# Nanobody swaps against a secreted protein

Target, a secreted protein or one domain of it: MTTTPPVGVYAVDTRSGRVGIVMGHEGPYVQMRPFGGGREWDAEPGDVRHATPSERLSAATAYTNARSRGEVP

Starting nanobody (both chains numbered sequentially): QVQLQESGGGLVQAGGSLRLSCVASGRTSYGYQMVWFRQAPGKERKFVAAILEGVTMSAESVKGRFTISRDNAKNTVHLQMNSLKPEDTAVYYCHSLDLYGLIDYWGKGTQVTVSS

The predicted pose of the binder on its target:
């Protein structure tokens, strides 16, 4: 809440509920990347917080399930 | 290079129990998710249970019957399977991701067969 997570850690964009890894703090936004790579998105610094282990587990598992079914790259 | 090796599969009567193990090598598995999947013949591979840093989750079909746990000293994850049913018959795979979620690591699988 008070500190934007550093590059290389998993975080939540609280506006969308999306979990991703912090890639950079360029311009007015935080660059977030989803599991498995792909298109980064911009998040407001005030909307980014560290992901809990539970949130990381849920997101990573959902991605792996989707990939095993050919639904994501 | 991370390698995953499953063991503990076999033939068991319905209502019985098995304990699967997945040993990780190459790097410590703590801080990385470890997941069990299973695949029955002719079906899609399906999520069974996962663990990350002491937090666990499991598929609804196995809740109350299967328990995932981790032994960090041995870099091993276990799946305790109780009250087994014929529909639990499948090849069980151990899975992990690298830190960034870009590389999948899969074991070769271990067969579980539950007879009626």
């Amino acid at each position: 809440m008070t500190t934007t997570p550093p590059v290389g850690v998993y975080a939540v964009d609280t506006r969308s509920g999306r979990v991703g890894i912090v890639m950079g703090h360029e311009g007015p936004y935080v660059q977030m990347r989803p599991f498995g790579g792909g298109r980064e998105w911009d998040a407001e610094p005030g909307d980014v917080r560290h992901a809990t282990p539970s949130e990381r587990l849920s997101a990573a598992t959902a991605y792996t399930n989707a990939r095993s079914r050919g639904e994501v790259p | 290079q991370v390698q995953l090796q499953e063991s503990g599969g076999g033939l068991v009567q319905a209502g019985g129990s098995l304990r699967l193990s997945c040993v990780a090598s190459g790097r410590t598995s703590y801080g990385y998710q470890m997941v069990w999947f299973r695949q029955a013949p002719g079906k899609e591979r399906k999520f069974v249970a996962a663990i990350l840093e002491g937090v666990t989750m499991s598929a609804e079909s196995v809740k109350g019957r299967f328990t995932i746990s981790r032994d960090n000293a041995k870099n091993t994850v276990h799946l305790q399977m109780n009250s087994l049913k014929p529909e639990d018959t499948a090849v069980y795979y151990c899975h992990s991701l690298d830190l960034y979620g870009l590389i999948d690591y899969w074991g070769k699988g271990t067969q579980v067969t539950v007879s009626s």

All structures and binding outcomes here were computed, not measured.

## G31R, L52D

Predicted affinity decreased with G31R and L52D, and neither was kept. In CDR2, Leu52 had packed against target Pro53, Arg56 and Leu57, while CDR1's Gly31 had hydrogen-bonded to Arg56 through its backbone. The mutant could not be placed reliably, perhaps because arginine faced a like charge and aspartate a greasy patch.

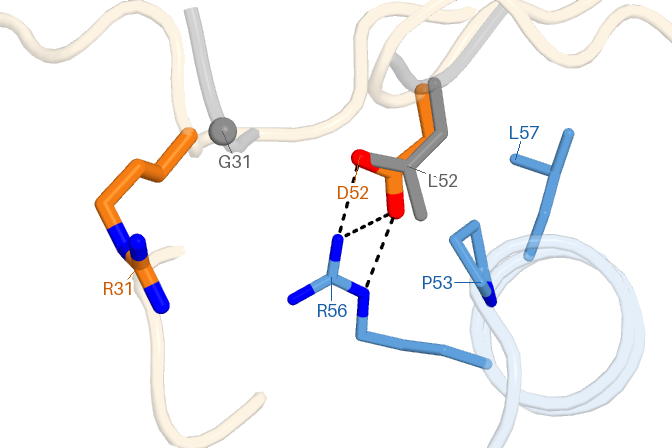
L52D and G31R near target Pro53, Arg56 and Leu57, with old side chains gray, new ones orange and target residues blue. Here and below, any dashes link polar atoms that lie close in one sampled model; a bond that most other predictions lack is treated as absent in the text.

## A50T, M57R, D104G

A50T, M57R and D104G were predicted to diminish binding. The binder's Ala50 and Met57 had rested on target Leu57, and Asp104 had formed a salt bridge with target Arg67. No dependable complex emerged; polar groups may have suited that leucine poorly.

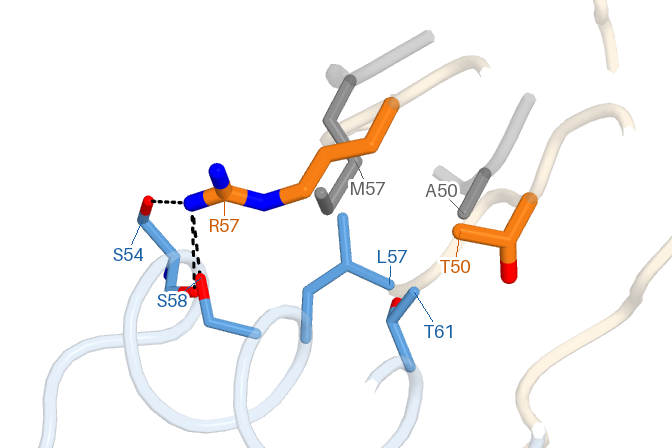
M57R and A50T near target Ser54, Leu57, Ser58 and Thr61.

## G31D, L99Y, Y100L

G31D, L99Y and Y100L came out ahead in the prediction and became the parent sequence. Asp31 made a salt bridge with target Arg56. In CDR3, Tyr99 kept the backbone hydrogen bond to target Tyr10, packed on Tyr10 and Ile21, and reached Gly8's backbone with a hydrogen bond. Leu100 gave up Tyr100's packing on target Ile21, but its backbone bonded to Tyr10, Arg33 and Gly36. Any of these could have contributed.

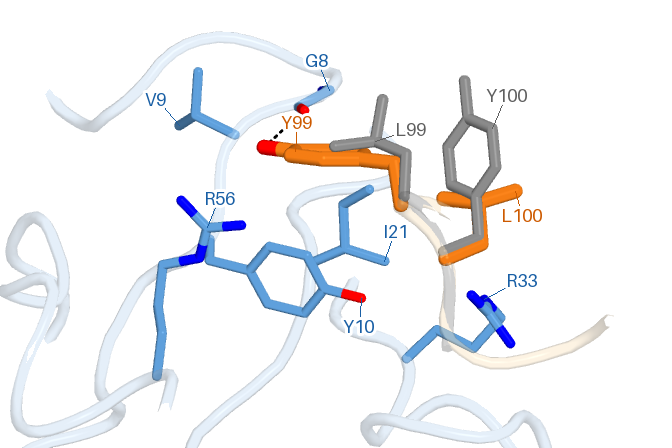
Y100L and L99Y near target Gly8, Tyr10, Ile21 and Arg33.

## A50I, L52M, H95F

A50I, L52M and H95F brought a large predicted loss. The binder's Ala50 had grazed target Leu57 and Thr61, Leu52 had covered Arg56 and Leu57, and His95 had met Thr64. Bulkier or reshaped side chains may have crowded this helix, though the model was too uncertain to show it.

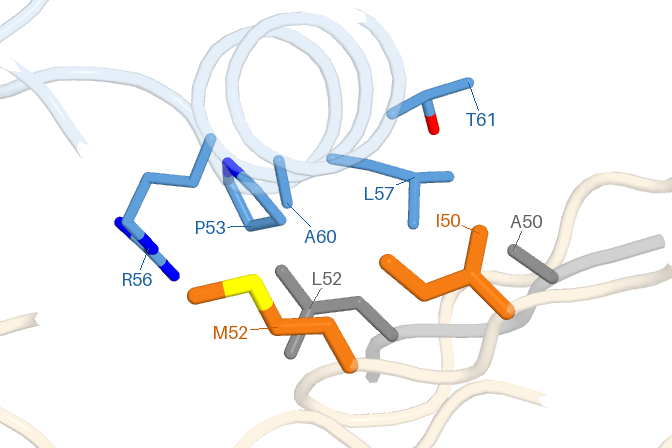
L52M and A50I near target Arg56, Leu57 and Thr61.

## L97N, Y99V, L100V

With L97N, Y99V and L100V, the mutant scored below the parent sequence and had no trustworthy placement. Asparagine was probably a poor substitute for Leu97 against target Phe35, and the branched valines may have disturbed CDR3's backbone bonds to target Tyr10.

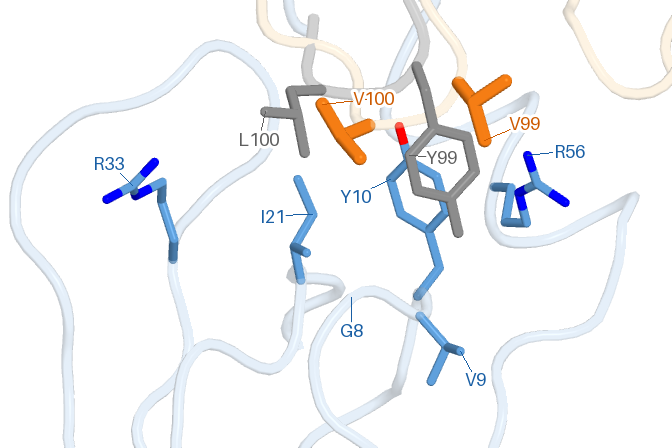
Y99V and L100V near target Gly8, Tyr10, Ile21 and Arg33.

## Q33R, M57F, D104T

Predicted affinity decreased sharply for Q33R, M57F and D104T. The binder's Gln33 had lain against target Leu57 and Ala60, Met57 against Leu57, and Asp104 had paired with Arg67. Without a reliable complex, the swaps' effects could not be separated.

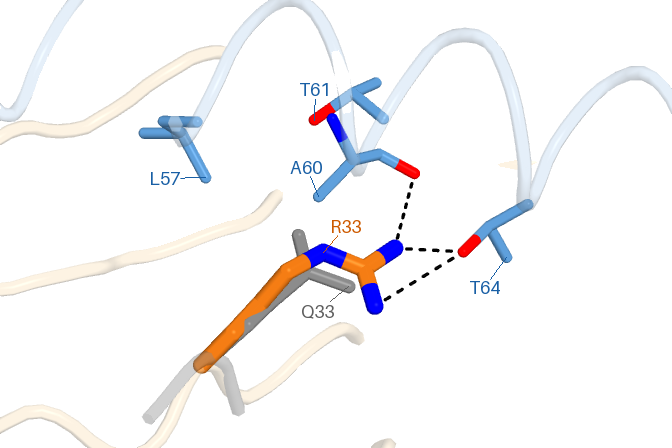
Q33R near target Leu57, Ala60, Thr61 and Thr64.

## D31F, L52P, L100S

D31F, L52P and L100S scored far below the parent sequence. Phenylalanine could not replace Asp31's salt bridge to target Arg56, and proline may have distorted CDR2 over target Leu57. Whether Ser100 preserved Leu100's backbone bonds was unknown, since the binding mode was unresolved.

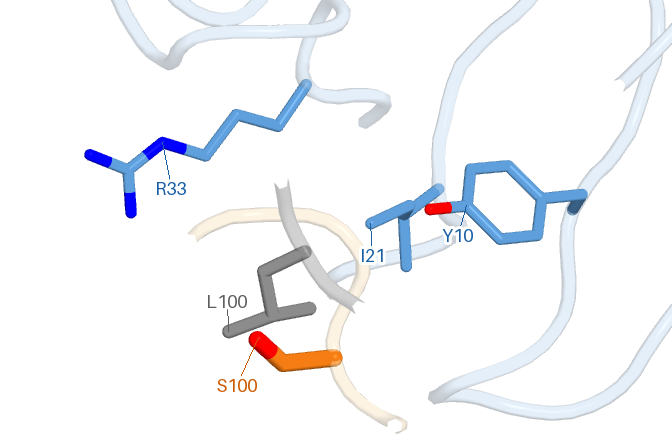
L100S near target Tyr10, Ile21 and Arg33.

## A50P, Y99L, L100H

The A50P, Y99L and L100H mutant came out behind in the prediction, with no convincing arrangement on the target. Leu99 lacked tyrosine's hydroxyl for bonding to target Gly8, and His100 altered a backbone-bonding position. Proline might also have strained the binder strand where Ala50 had brushed target Leu57.

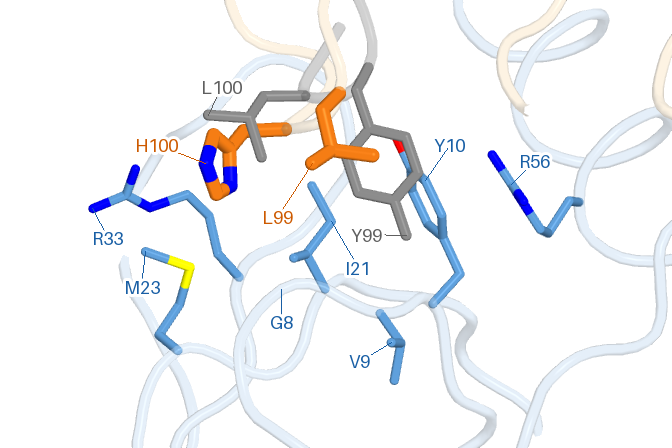
Y99L and L100H near target Gly8, Tyr10, Ile21 and Arg33.

## L52I, T56N, L97Y

L52I, T56N and L97Y were predicted to diminish binding greatly. Thr56 had only skimmed target Leu57, whereas Leu52 and Leu97 had packed on target Leu57 and Phe35, respectively. Reshaping those leucines seemed the likelier cause, but no reliable model supported this.

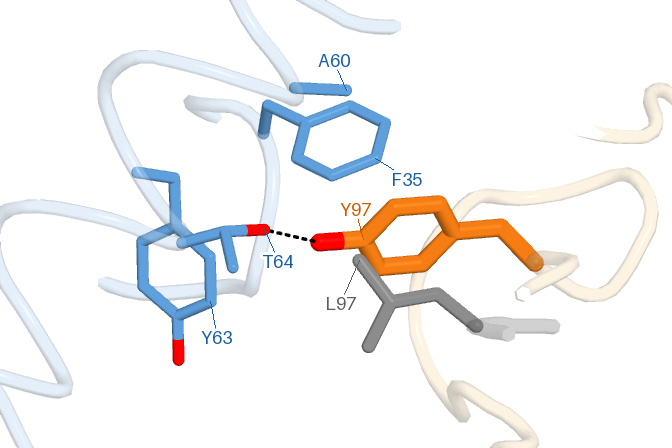
L97Y near target Phe35, Ala60, Tyr63 and Thr64.

## M57Y, Y99L

M57Y with Y99L gave a predicted loss and an uncertain complex. A rigid ring replaced flexible Met57 against target Leu57, while the Tyr99 ring left target Tyr10 and Ile21. Either change could have mattered.

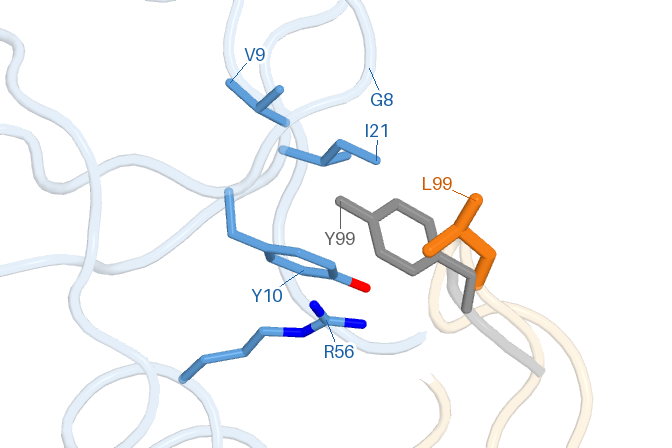
Y99L near target Gly8, Tyr10 and Ile21.

## D31E, L100P, L102Y

Predicted affinity fell with D31E, L100P and L102Y, and the binder's position was undetermined. Glu31 retained the charge that had paired with target Arg56. Proline may have constrained the backbone that bonded to target Tyr10 and Arg33, and tyrosine added bulk where Leu102 had met target Gly36.

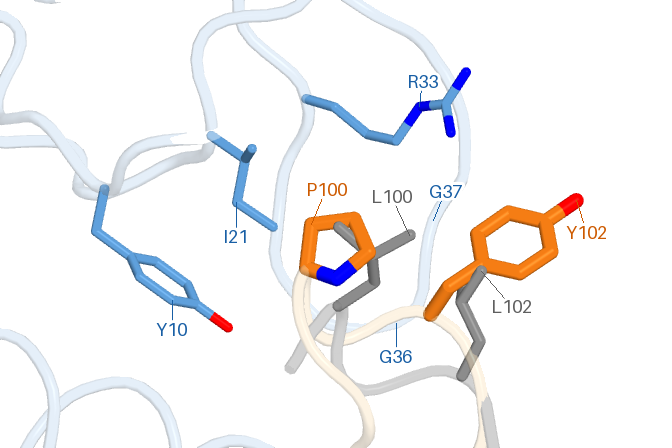
L102Y and L100P near target Tyr10, Arg33 and Gly36.

## V55A, T56E

V55A and T56E left predicted affinity essentially unchanged and were not kept. Val55 had packed on target Ser54 and Leu57; Ala55 met Pro53 and Ser54 instead. Glu56, like threonine, just brushed target Leu57, suggesting a tolerant edge of CDR2.

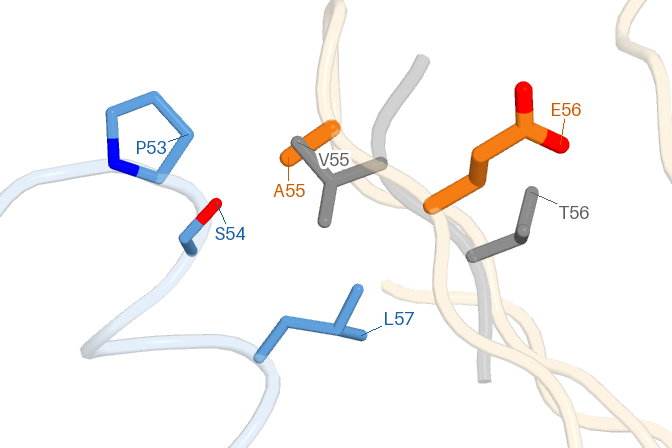
V55A and T56E near target Pro53, Ser54 and Leu57.

## E53D, Y99H, L102T

E53D, Y99H and L102T scored level with the parent sequence, which stayed in place. The shorter Asp53 lost Glu53's salt bridge to target Arg56. His99 kept the bonds to target Gly8 and Tyr10 and packing on Ile21, though not on Tyr10, and Thr102 still met target Gly36. New contacts, from Met57 to target Ser58 and Gly101's backbone to target Tyr10, may have compensated.

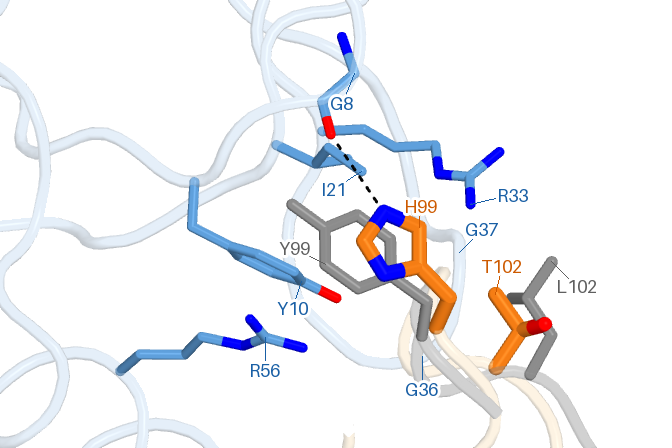
Y99H and L102T near target Gly8, Tyr10, Ile21 and Gly36.

## Q33R, G101Y

Q33R and G101Y produced a steep predicted loss, with no credible complex. Gln33 had sat against target Leu57 and Ala60, and Gly101 lightly against target Tyr10, Phe35, Gly36 and Tyr63. Both sites may have lacked room for larger side chains.

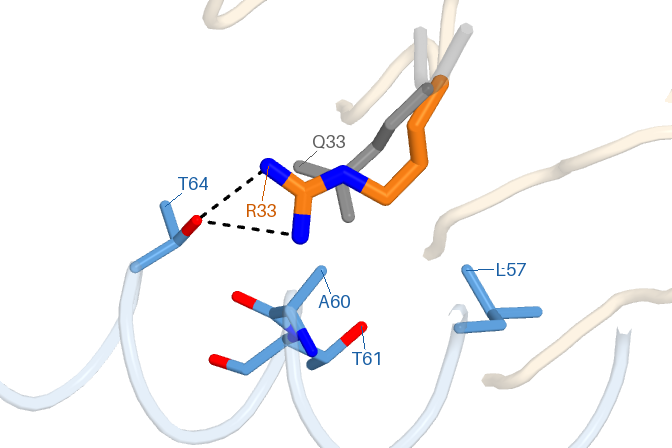
Q33R near target Leu57, Ala60, Thr61 and Thr64.

## Y99L, L100R, D104T

Y99L, L100R and D104T were predicted to boost binding greatly and formed the new parent sequence. Leu99 lost target Gly8 and Ile21 but kept its backbone bond to Tyr10, packing on Tyr10, Phe35 and Arg56. Arg100 made no persistent contact, and Thr104 lay against target Arg67 without a salt bridge. Elsewhere, the binder's Phe37 gained target Ser68, and Leu102 gained Phe35 and Tyr63.

These contacts did not readily explain so large a gain. Y99L and D104T had each appeared in losing mutants, so their effects may have depended on the accompanying swaps.

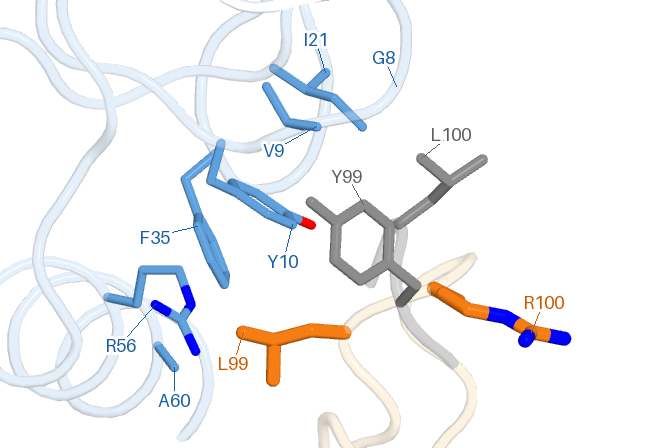
Y99L and L100R near target Tyr10, Ile21, Phe35 and Arg56.

## V55A, L99Y

Predicted affinity increased with V55A and L99Y, and both were carried forward. Ala55 kept target Pro53 and Leu57 but released Ser54. Tyr99 recovered target Gly8 and Ile21, while the binder backbone bonded to target Tyr10 and Arg33 at Arg100, and to Gly36 at Gly101. Leu102 lost target Phe35, Gly36 and Tyr63. V55A had been neutral alongside T56E, hinting that tyrosine mattered more, although neither swap was isolated.

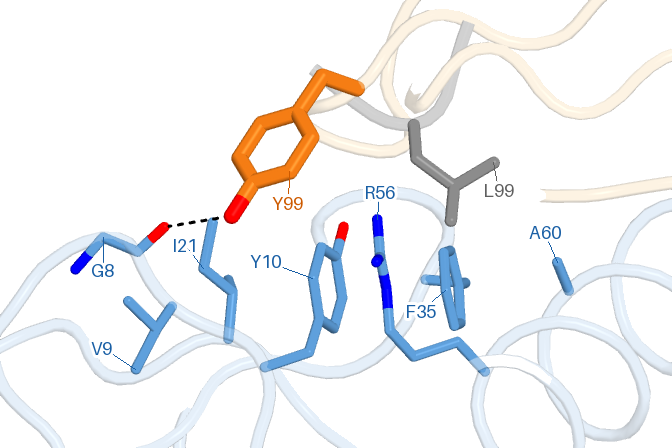
L99Y near target Gly8, Tyr10, Ile21 and Phe35.

## L97I, R100I, G101D

L97I, R100I and G101D came out far behind in the prediction. Ile97 lost Leu97's packing on target Phe35 and only grazed Tyr63, Thr64 and Arg67. The backbone bonds from binder positions 99 to 101 to target Tyr10, Arg33 and Gly36 disappeared. The binder's Gln33 gained target Leu57 but lost its bond to Thr64. Together, the swaps appeared to have unseated CDR3.

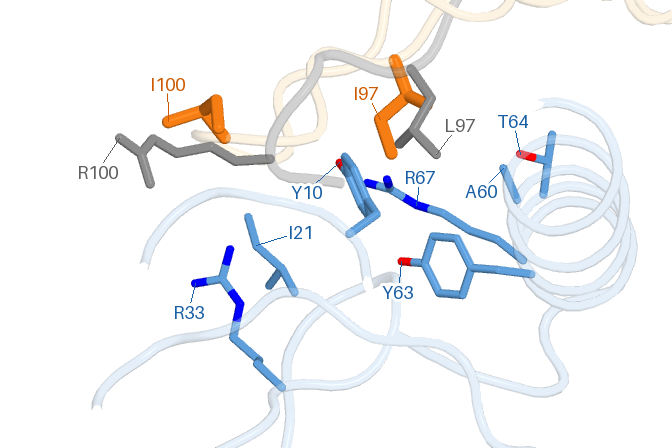
L97I and R100I near target Tyr10, Arg33, Tyr63 and Thr64.

## Final design and target preferences

The best design carried G31D, V55A, L99Y, Y100R and D104T. Its modelled interface was confident, and it scored far above the start.

Final sequence: QVQLQESGGGLVQAGGSLRLSCVASGRTSYDYQMVWFRQAPGKERKFVAAILEGATMSAESVKGRFTISRDNAKNTVHLQMNSLKPEDTAVYYCHSLDYRGLITYWGKGTQVTVSS

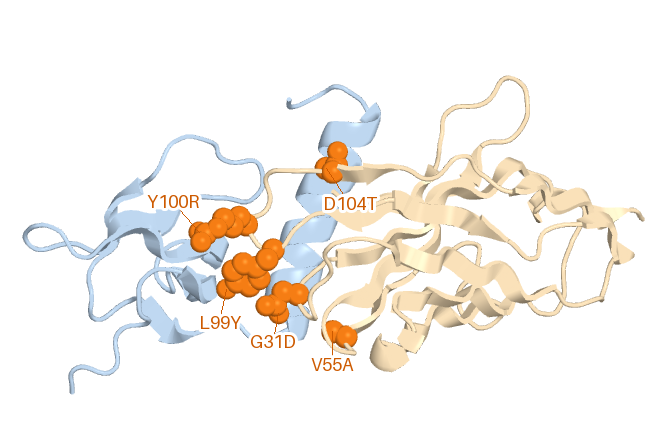
The final complex, with target pale blue, binder pale orange and side chains differing from the start as orange spheres.

Along the target helix, the predictions favored hydrophobic Leu52 and Met57 over target Leu57, Gln33 bonding to Thr61 and Thr64, and framework Phe37, Phe47 and His95 packing nearby. Acidic Glu53 paired with target Arg56, although that bridge appeared dispensable, and Asp31's bridge was absent from the final interface. Neutral Thr104 sufficed against target Arg67, and small Ala55 against Pro53.

In CDR3, the predictions favored Leu97 against target Phe35 and Tyr63, and a hydrogen-bonding ring at 99, such as tyrosine, reaching Gly8 and Ile21, though leucine worked in one setting. Arg100 and Gly101 engaged target Tyr10, Arg33 and Gly36 through their backbones, suggesting that loop shape mattered.

The predictions disfavored mutants with arginine at binder position 33, proline at 50, 52 or 100, or replacements for Ala50, Leu52, Met57, Leu97 or Gly101. Because these swaps always came in combinations, each warning remained an inference.